The target is a pyridoxamine 5'-phosphate oxidase family protein from Natronomonas, possibly one domain of the full sequence. Proteins of this family typically bind a flavin cofactor.

Target: MHPKIRMSDEEREAFLERNKTLRVATNSSDGYPHNVPVGYHYRDGRVYFPSDERSKKTANIRHDDKVCCIVDEGTAGDDYETLSGVMIQGRATIYDEGEHETMTHDALMDEIFEGEVKDQERYERVDRVVIEVEPENVVAWDFSKVN

The site is strongly acidic. It combines helix residues (E17, D106, D110, E111, D119) with the loops around E97–T104 and E114–D127, and a few basic residues, notably R43 and R122, sit among the acids.

The binder is an antibody Fv, a VH and a VL domain. Residues are numbered sequentially along each chain.

Starting design: VH: DVQLQESGPSLVKPSQTLSLTCSVTGDSITRNAWSWIRKFPGNRLEYMGYVLSSGSTHYNPSLKSRISITRDTSKNQYYLDLNSVTTEDTATYYCANRVLVYWGQGTLVTVSA VL: DIVLTQSPATLSVTPGNSVSLSCRASQSVRKSLHWYQQKSHESPRLLIKAAKYLQSGIPSRFSGSGSGTDFTLSINSVETEDFGMYFCQQSRRRLLTFGGGTKLEIK

Backbone model:
Amino acid sequence: MHPKIRMSDEEREAFLERNKTLRVATNSSDGYPHNVPVGYHYRDGRVYFPSDERSKKTANIRHDDKVCCIVDEGTAGDDYETLSGVMIQGRATIYDEGEHETMTHDALMDEIFEGEVKDQERYERVDRVVIEVEPENVVAWDFSKVN
Amino acid sequence: DVQLQESGPSLVKPSQTLSLTCSVTGDSITRNAWSWIRKFPGNRLEYMGYVLSSGSTHYNPSLKSRISITRDTSKNQYYLDLNSVTTEDTATYYCANRVLVYWGQGTLVTVSA
Amino acid sequence: DIVLTQSPATLSVTPGNSVSLSCRASQSVRKSLHWYQQKSHESPRLLIKAAKYLQSGIPSRFSGSGSGTDFTLSINSVETEDFGMYFCQQSRRRLLTFGGGTKLEIK
Repeated sequence: MHPKIRMSDEEREAFLERNKTLRVATNSSDGYPHNVPVGYHYRDGRVYFPSDERSKKTANIRHDDKVCCIVDEGTAGDDYETLSGVMIQGRATIYDEGEHETMTHDALMDEIFEGEVKDQERYERVDRVVIEVEPENVVAWDFSKVN
Repeated sequence: DVQLQESGPSLVKPSQTLSLTCSVTGDSITRNAWSWIRKFPGNRLEYMGYVLSSGSTHYNPSLKSRISITRDTSKNQYYLDLNSVTTEDTATYYCANRVLVYWGQGTLVTVSA
Repeated sequence: DIVLTQSPATLSVTPGNSVSLSCRASQSVRKSLHWYQQKSHESPRLLIKAAKYLQSGIPSRFSGSGSGTDFTLSINSVETEDFGMYFCQQSRRRLLTFGGGTKLEIK
């Protein structure tokens, strides 16, 4: 990555904290990558996202805990100087909805939806987990840094 | 090692605003969600409300819009304002994180003429 | 909206005996039920999170069980430092609520 477009640590942390959607790639047993958008919260250098216990991404993580996450801003049809993103490769841990000491599923949903979650009773009938990603390799870029 | 400490007046007159401060050390106020809880005489605990890391707030409906929770990120503090208090607001007030793992020591506030 | 009912209100026990404290929810809270101890002039102390997860530093004589609407905190071989108030608390809804408490006292 060109040094001019590299985010500083402070810029990377701010970028991850202000965004709410991430794409998580997980390893399927059939050899295809599985890649889906999730709501997420970033805290203490870790990524957290909720999941249905029975979802494909949860099953994939049980099989192979290596994941790749990306958060990005900008649109390819716009000026490329508006493009920025952070890629995180790391290991995922699955917690029951109340198992994690400080990031319960309820607390995570509050952070992602910023207060009001309407019709909460309806979606709360499914089995839910919290997925924590510990980063191992992080790449962060911001094309606005070019002249 | 997150630590929380309440401060403010111990005596407030009816109809006034009860204002409390929670000072947080060991964490940035903007990186977590923070709450206020009170314990009435007779050991009843009431969750009053909280502020998310984003600054968004949620309040107990029983407080009928009398409550406000705000932050000052430069001081790493968050605040409780409870308007139009009555003697029934006499309680020990606690600050705590949203999931109630870390608590302050509590401060008794008496509402009396 | 979720009402937690703790029973009994007071439980007298001789040190060395075992006890169970009950918490019943007015509607399902799944696993989102937590137990606190509060001694006189102290802040509440989290004992059990999510029905069954014993917190760091809490003695192993404490355990929790249940899901849905019925929950139990068990203390095996009560010690003198265990006397005090015990509260359950739910986090299934954004508005957190507490039970009315059980006072554990020496018989």

In the starting model, VH R98 pairs with target D110, while VH S53 hydrogen-bonds to E111. On the light chain, VL R30, K31, R92 and R94 all form salt bridges with target acids. Nothing here has been tested at the bench: the structures and the effects on binding are all model predictions.

## VL K31→H

For this binder, K31→H is predicted to hinder binding, so the current lead stays as it is. The residue sits in CDR-L1, where the lysine forms a salt bridge with target D96. In the mutant that pair is gone, and H31 only just reaches E97. A likely reason is charge: histidine is mostly neutral at physiological pH, so it is a weaker partner for an acid than lysine.

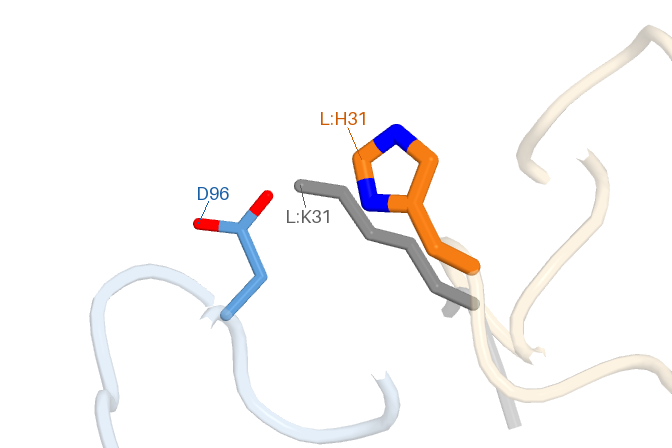
VL K31→H beside target D96, with the old side chain in gray, the new one in orange and the target's residues in blue. In every panel, a dashed line is a polar contact in that particular model; some don't hold up in repeat predictions, and the text doesn't count them.

## VH L52→F

With L52→F, the binder is expected to bind about as tightly as the current lead, and the mutation is not carried forward. L52, in CDR-H2, lies against target D110, E111 and E114. F52 instead rests on D106, A107 and D110, and the whole binder is modelled in a different pose. Both side chains are large and hydrophobic, which may be why one can stand in for the other, though the changed pose makes a direct comparison loose.

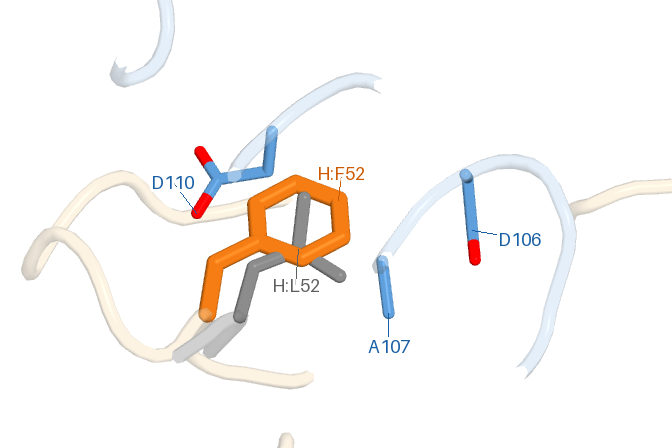
VH L52→F near target D106, A107 and D110, with the old binder laid onto the new pose.

## VH S54→N / VL A50→W

In terms of predicted binding, S54→N/A50→W is a large step backward from the current lead, which is kept. VH S54, in CDR-H2, has only slight contact with target E111 and E114. VL A50, in CDR-L2, sits against G98. The model cannot place this mutant reliably, so there are no new contacts to read. Tryptophan is far bulkier than alanine and may not fit beside G98, but the two mutations are not separated.

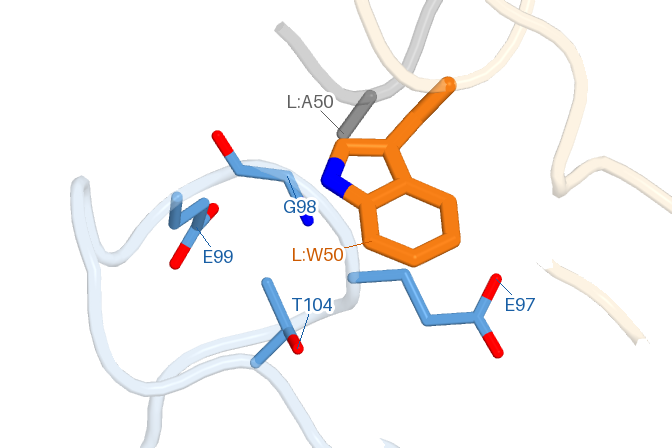
VL A50→W near target E97, G98, E99 and T104.

## VH V99→I / VL R94→H

V99→I/R94→H appears, by prediction, to improve binding to the target, and both mutations enter the current lead. In CDR-H3, V99 touches target T102, and I99 touches T104 as well. In CDR-L3, R94 gives up its salt bridge with D110 and its contacts with G115, and H94 settles against V117. Elsewhere, VL R92 gains a hydrogen bond to the backbone of Y123, while R30 and K31 lose their salt bridges with E97 and D96. Isoleucine's extra bulk may help, but the contacts alone don't explain a gain that comes with so many lost charge pairs.

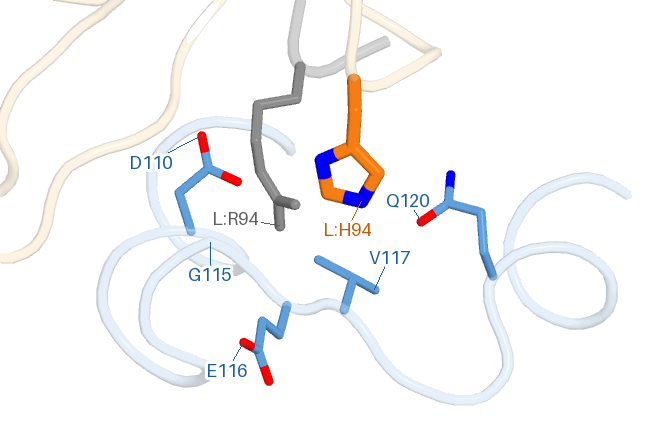
VL R94→H near target D110, G115, E116, V117 and Q120.

## VL Y53→A / VL R92→N

Status of Y53→A/R92→N: predicted affinity is roughly retained from the current lead, which stays unchanged. In CDR-L2, Y53 hydrogen-bonds to target D96 and lies on E99; A53 rests on G98 instead. In CDR-L3, R92 has a salt bridge with E97 and several contacts around Q120–E124, nearly all of which N92 loses. Against that, VH R98 gains a salt bridge with D106 and VL K49 moves onto G98. These new contacts may offset the losses, though the pair can't show what each mutation does alone.

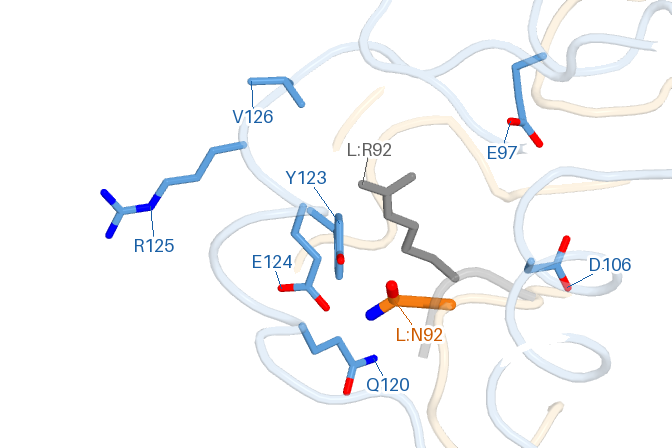
VL R92→N near target E97, D106, Q120, Y123, E124, R125 and V126.

## VL Y53→H

Standing of Y53→H against the current lead: it is predicted to outperform it, and H53 is carried forward. Y53 hydrogen-bonds to target D96 and lies on D96 and E99. The H53 side chain hydrogen-bonds to the backbone of E97 and rests on G98. VH R98 also pairs with D106 here, just as it does in the Y53→A/R92→N mutant, so that gain doesn't set H53 apart. What may matter is that histidine is smaller than tyrosine yet, unlike alanine, still polar enough to hydrogen-bond.

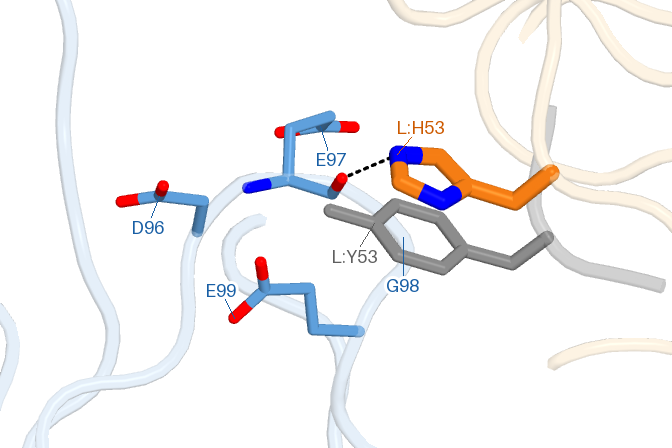
VL Y53→H near target D96, E97, G98 and E99.

## VL S32→T / VL A50→K

For this binder, S32→T/A50→K is predicted to hinder binding severely, and neither mutation is kept. In the current lead, S32 in CDR-L1 hydrogen-bonds to target E97, and A50 in CDR-L2 sits against the same residue. The mutant has no trustworthy modelled pose. A lysine near E97 looks attractive on charge alone, so the larger side chain at position 50 may be the difficulty, as it may be with tryptophan. The double mutant leaves that unproven.

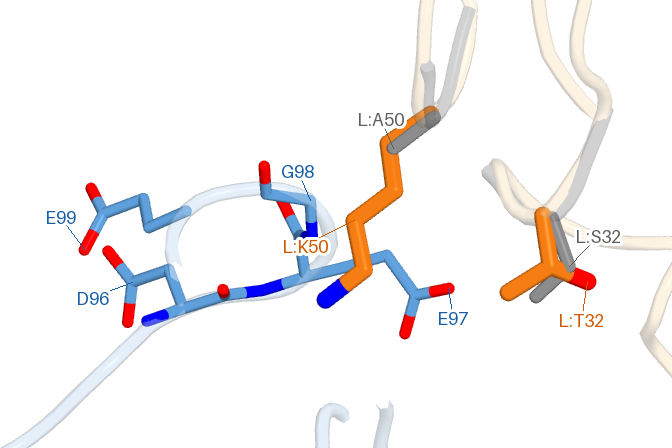
VL A50→K and S32→T near target D96, E97, G98 and E99, with the mutant laid onto the earlier design's pose.

## VH S53→T / VH I99→V / VL R93→S

With S53→T/I99→V/R93→S, the binder is expected to bind less tightly, and the current lead stands. T53, in CDR-H2, keeps both hydrogen bonds to target E111 and adds contact with H41. V99 still touches T102 and T104. The clearest loss is in CDR-L3, where R93 has a salt bridge with E124 and S93 has no lasting contact. Losing a positive charge from an acidic site is a plausible cause, but the three mutations arrive together.

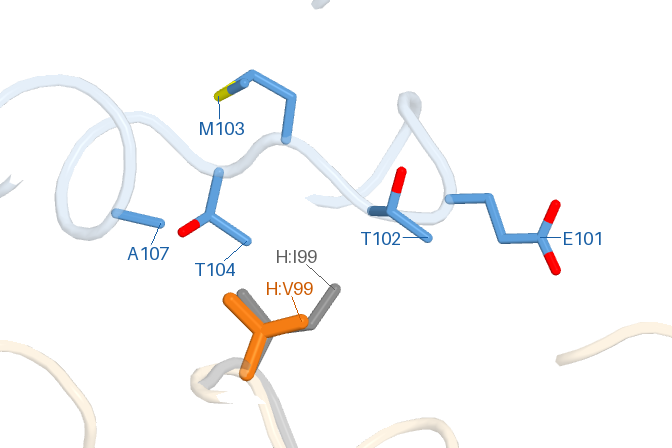
VH I99→V near target E101, T102, M103, T104 and A107.

## VH R31→G / VH S53→T / VH S54→R / VH V101→I

In terms of predicted binding, R31→G/S53→T/S54→R/V101→I is an improvement over the current lead, and all four mutations are adopted. In CDR-H1, R31 loses its salt bridge with target D44, and N32 loses its hydrogen bond to R43. In CDR-H2, T53 keeps E111 and adds H41. S54 has a single hydrogen bond to E114, whereas the R54 side chain hydrogen-bonds to the backbone of E17, N19 and E111 and lies along K20. I101 stays at the margin, near E101 and T102. The longer, more polar reach of R54 is the likeliest contributor, though no mutant isolates it.

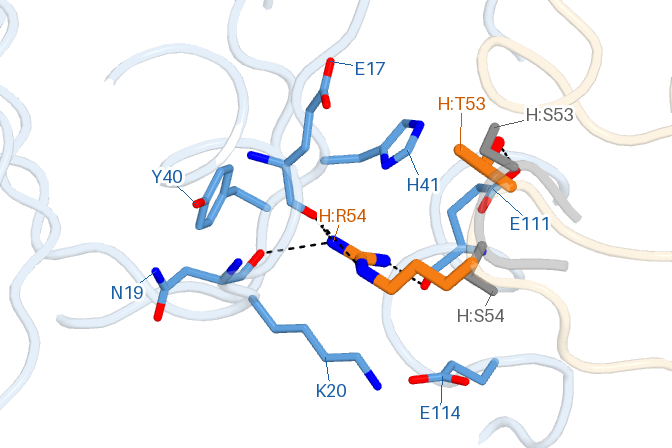
VH S54→R and S53→T near target E17, N19, K20, Y40, H41, E111 and E114.

## VH R98→N

R98→N appears, by prediction, to impair binding to the target badly, and R98 stays. This CDR-H3 arginine forms salt bridges with target D106 and D110 and lies on A107. N98 hydrogen-bonds to T104 instead, and the binder shifts in its modelled pose. New contacts form at M103 and A107, while Y50, L52 and T53 each lose one. Asparagine has no charge to pair with the two aspartates, which probably accounts for much of the drop.

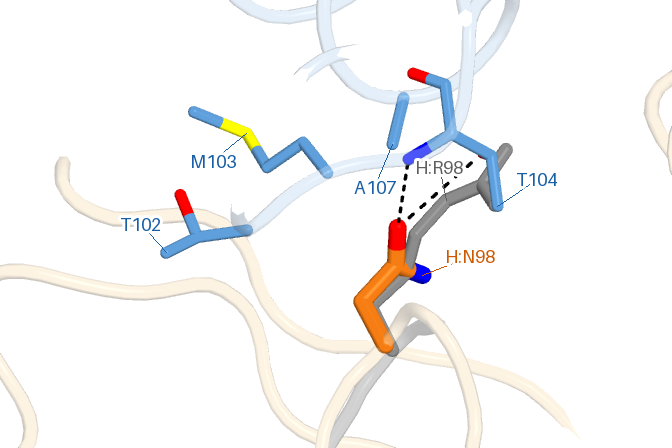
VH R98→N near target T102, M103, T104 and A107, with the old binder laid onto the new pose.

## VL S32→I

Status of S32→I: predicted affinity is about the same as the current lead's, and S32 remains. The serine hydrogen-bonds to target E97; the isoleucine can't, but it rests against the same residue. Nearby, VL R92 gains a salt bridge with E124 and loses its hydrogen bond to the backbone of Y123. The swap of polar for hydrophobic contact seems to balance out.

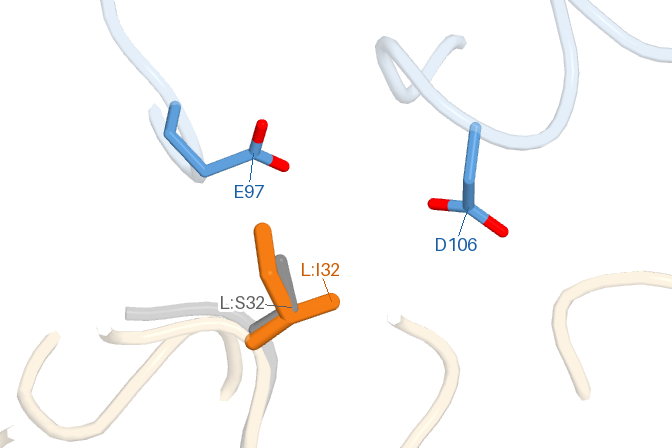
VL S32→I near target E97 and D106.

## VH I29→V / VH H58→Y / VL S32→G

Standing of I29→V/H58→Y/S32→G against the current lead: it is predicted to outperform it, and all three mutations are carried forward. None of the new side chains has a lasting contact with the target. I29 had none either, H58 only grazed G115, and S32 gives up its hydrogen bond to E97. The changes appear around them: VH N32 hydrogen-bonds to R43, and VL R92 pairs with E97 and lies on D106, while VH R98 loses its salt bridge with D106. Glycine may leave R92 more room to reach E97, but the contacts don't settle which mutation matters.

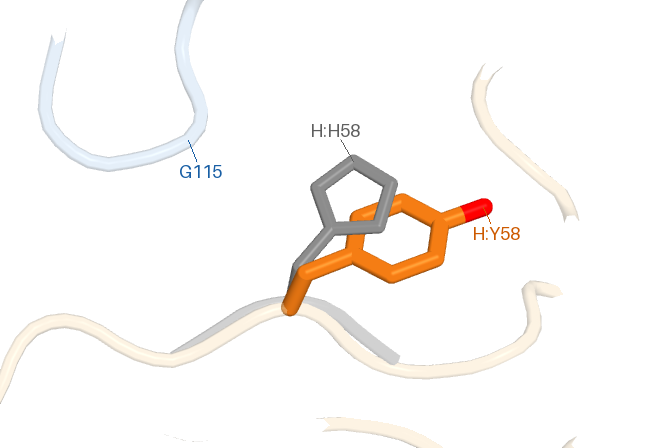
VH H58→Y near target G115.

## VH G31→Y / VH N32→L / VH I99→R

For this binder, G31→Y/N32→L/I99→R is predicted to hinder binding severely, and the current lead is unchanged. In CDR-H1, G31 lies at the edge of target R43 and N32 hydrogen-bonds to it; in CDR-H3, I99 rests on T102 and T104. No dependable pose emerges for the mutant. Leucine can't replace asparagine's hydrogen bond to R43, which may contribute, but the three mutations can't be told apart.

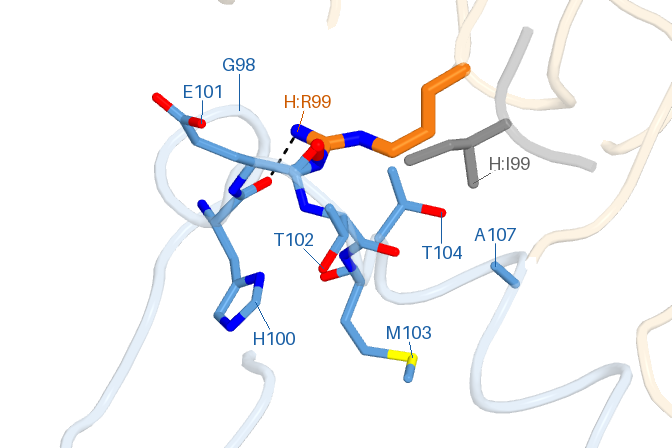
VH I99→R near target G98, H100, E101, T102, M103, T104 and A107.

## VH I99→E

With I99→E, the binder is expected to bind about as tightly as before, and I99 is retained. The isoleucine rests on target T102 and T104. The glutamate forms a salt bridge with R43 and touches T104 and A107, while neighbouring I101 moves onto T102. The new charge pair probably makes up for the lost hydrophobic contact.

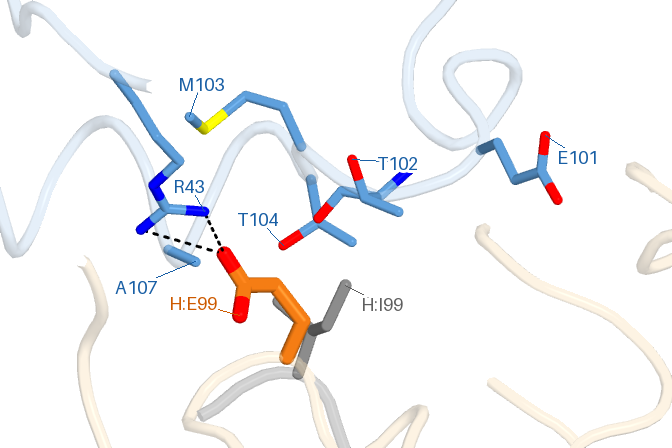
VH I99→E near target R43, E101, T102, M103, T104 and A107.

## VH Y50→K / VH R54→W / VH S56→D

In terms of predicted binding, Y50→K/R54→W/S56→D is a large step backward from the current lead, and none of it is kept. All three positions are in CDR-H2. Y50 hydrogen-bonds to target D110, R54 holds the backbone of E17, N19 and E111, and S56 hydrogen-bonds to E114. The mutant can't be placed with confidence. An aspartate facing E114 would probably repel it, but the shares of the three mutations remain unknown.

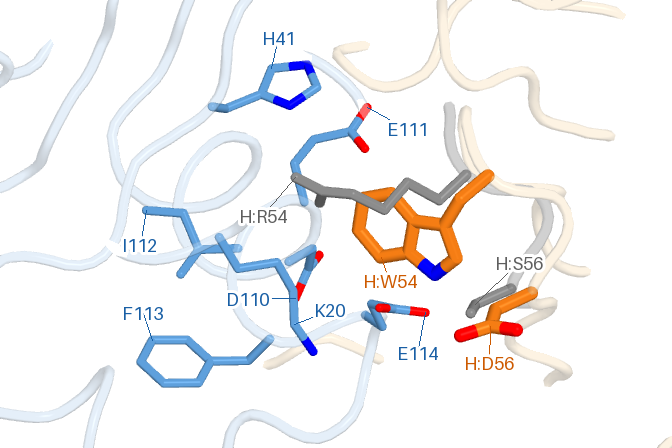
VH R54→W and S56→D near target K20, H41, D110, E111, I112, F113 and E114, with the mutant laid onto the earlier design's pose.

## The overall best

The best design is the I29→V/H58→Y/S32→G mutant, which also carries the mutations adopted before it. It is predicted to bind far better than the starting design, and its modelled interface is confident.

Final design: VH: DVQLQESGPSLVKPSQTLSLTCSVTGDSVTGNAWSWIRKFPGNRLEYMGYVLTRGSTYYNPSLKSRISITRDTSKNQYYLDLNSVTTEDTATYYCANRILIYWGQGTLVTVSA VL: DIVLTQSPATLSVTPGNSVSLSCRASQSVRKGLHWYQQKSHESPRLLIKAAKHLQSGIPSRFSGSGSGTDFTLSINSVETEDFGMYFCQQSRRHLLTFGGGTKLEIK

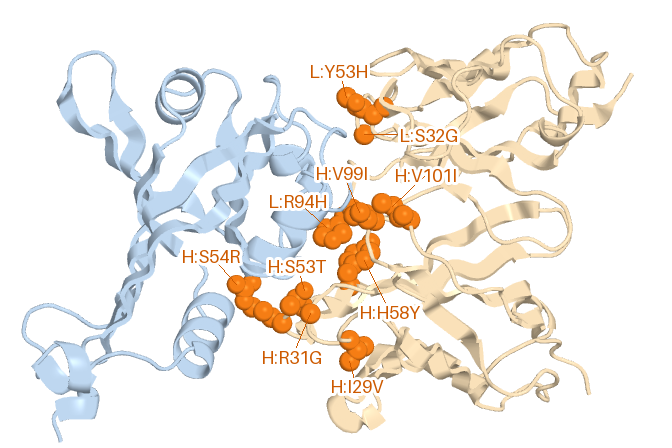
The whole final complex, with the target in pale blue, the binder in pale orange and the side chains that differ from the start as orange spheres.

## What this target wants from a binder

The predictions favor positive charge placed where it meets the acids. The clearest case is VH 98, where arginine pairs with target D110 and changing it to asparagine alone is very costly. VL 31 favors lysine over histidine, though the lysine's partner changes as the design evolves. Arginine at VL 92 and 93 also meets acidic residues in the final model, but the mutants there come in combinations. Charge isn't a universal rule: VL 94 changes from arginine to histidine within an improved pair.

CDR-H2 carries much of the rest. Position 50 has a tyrosine on D110, 52 takes a large hydrophobic residue, and 53 accepts serine or threonine beside E111. A long, polar arginine at 54 looks useful, and a small polar serine at 56 suits E114. The evidence at 50, 54 and 56 comes only from combined mutations.

VH 99 tolerates isoleucine or glutamate about equally, since one meets the threonines and the other R43. At VL 53, histidine is favored over tyrosine. VL 32 needs no particular hydrogen bond, as isoleucine holds level and glycine appears in an improved set.

The things to avoid are removing the arginine at VH 98 and, more tentatively, putting a large side chain at VL 50, where tryptophan and lysine each appear in a failing pair. Adding acids next to the target's own acids is also a poor bet on general chemistry, though no mutant here tests it alone.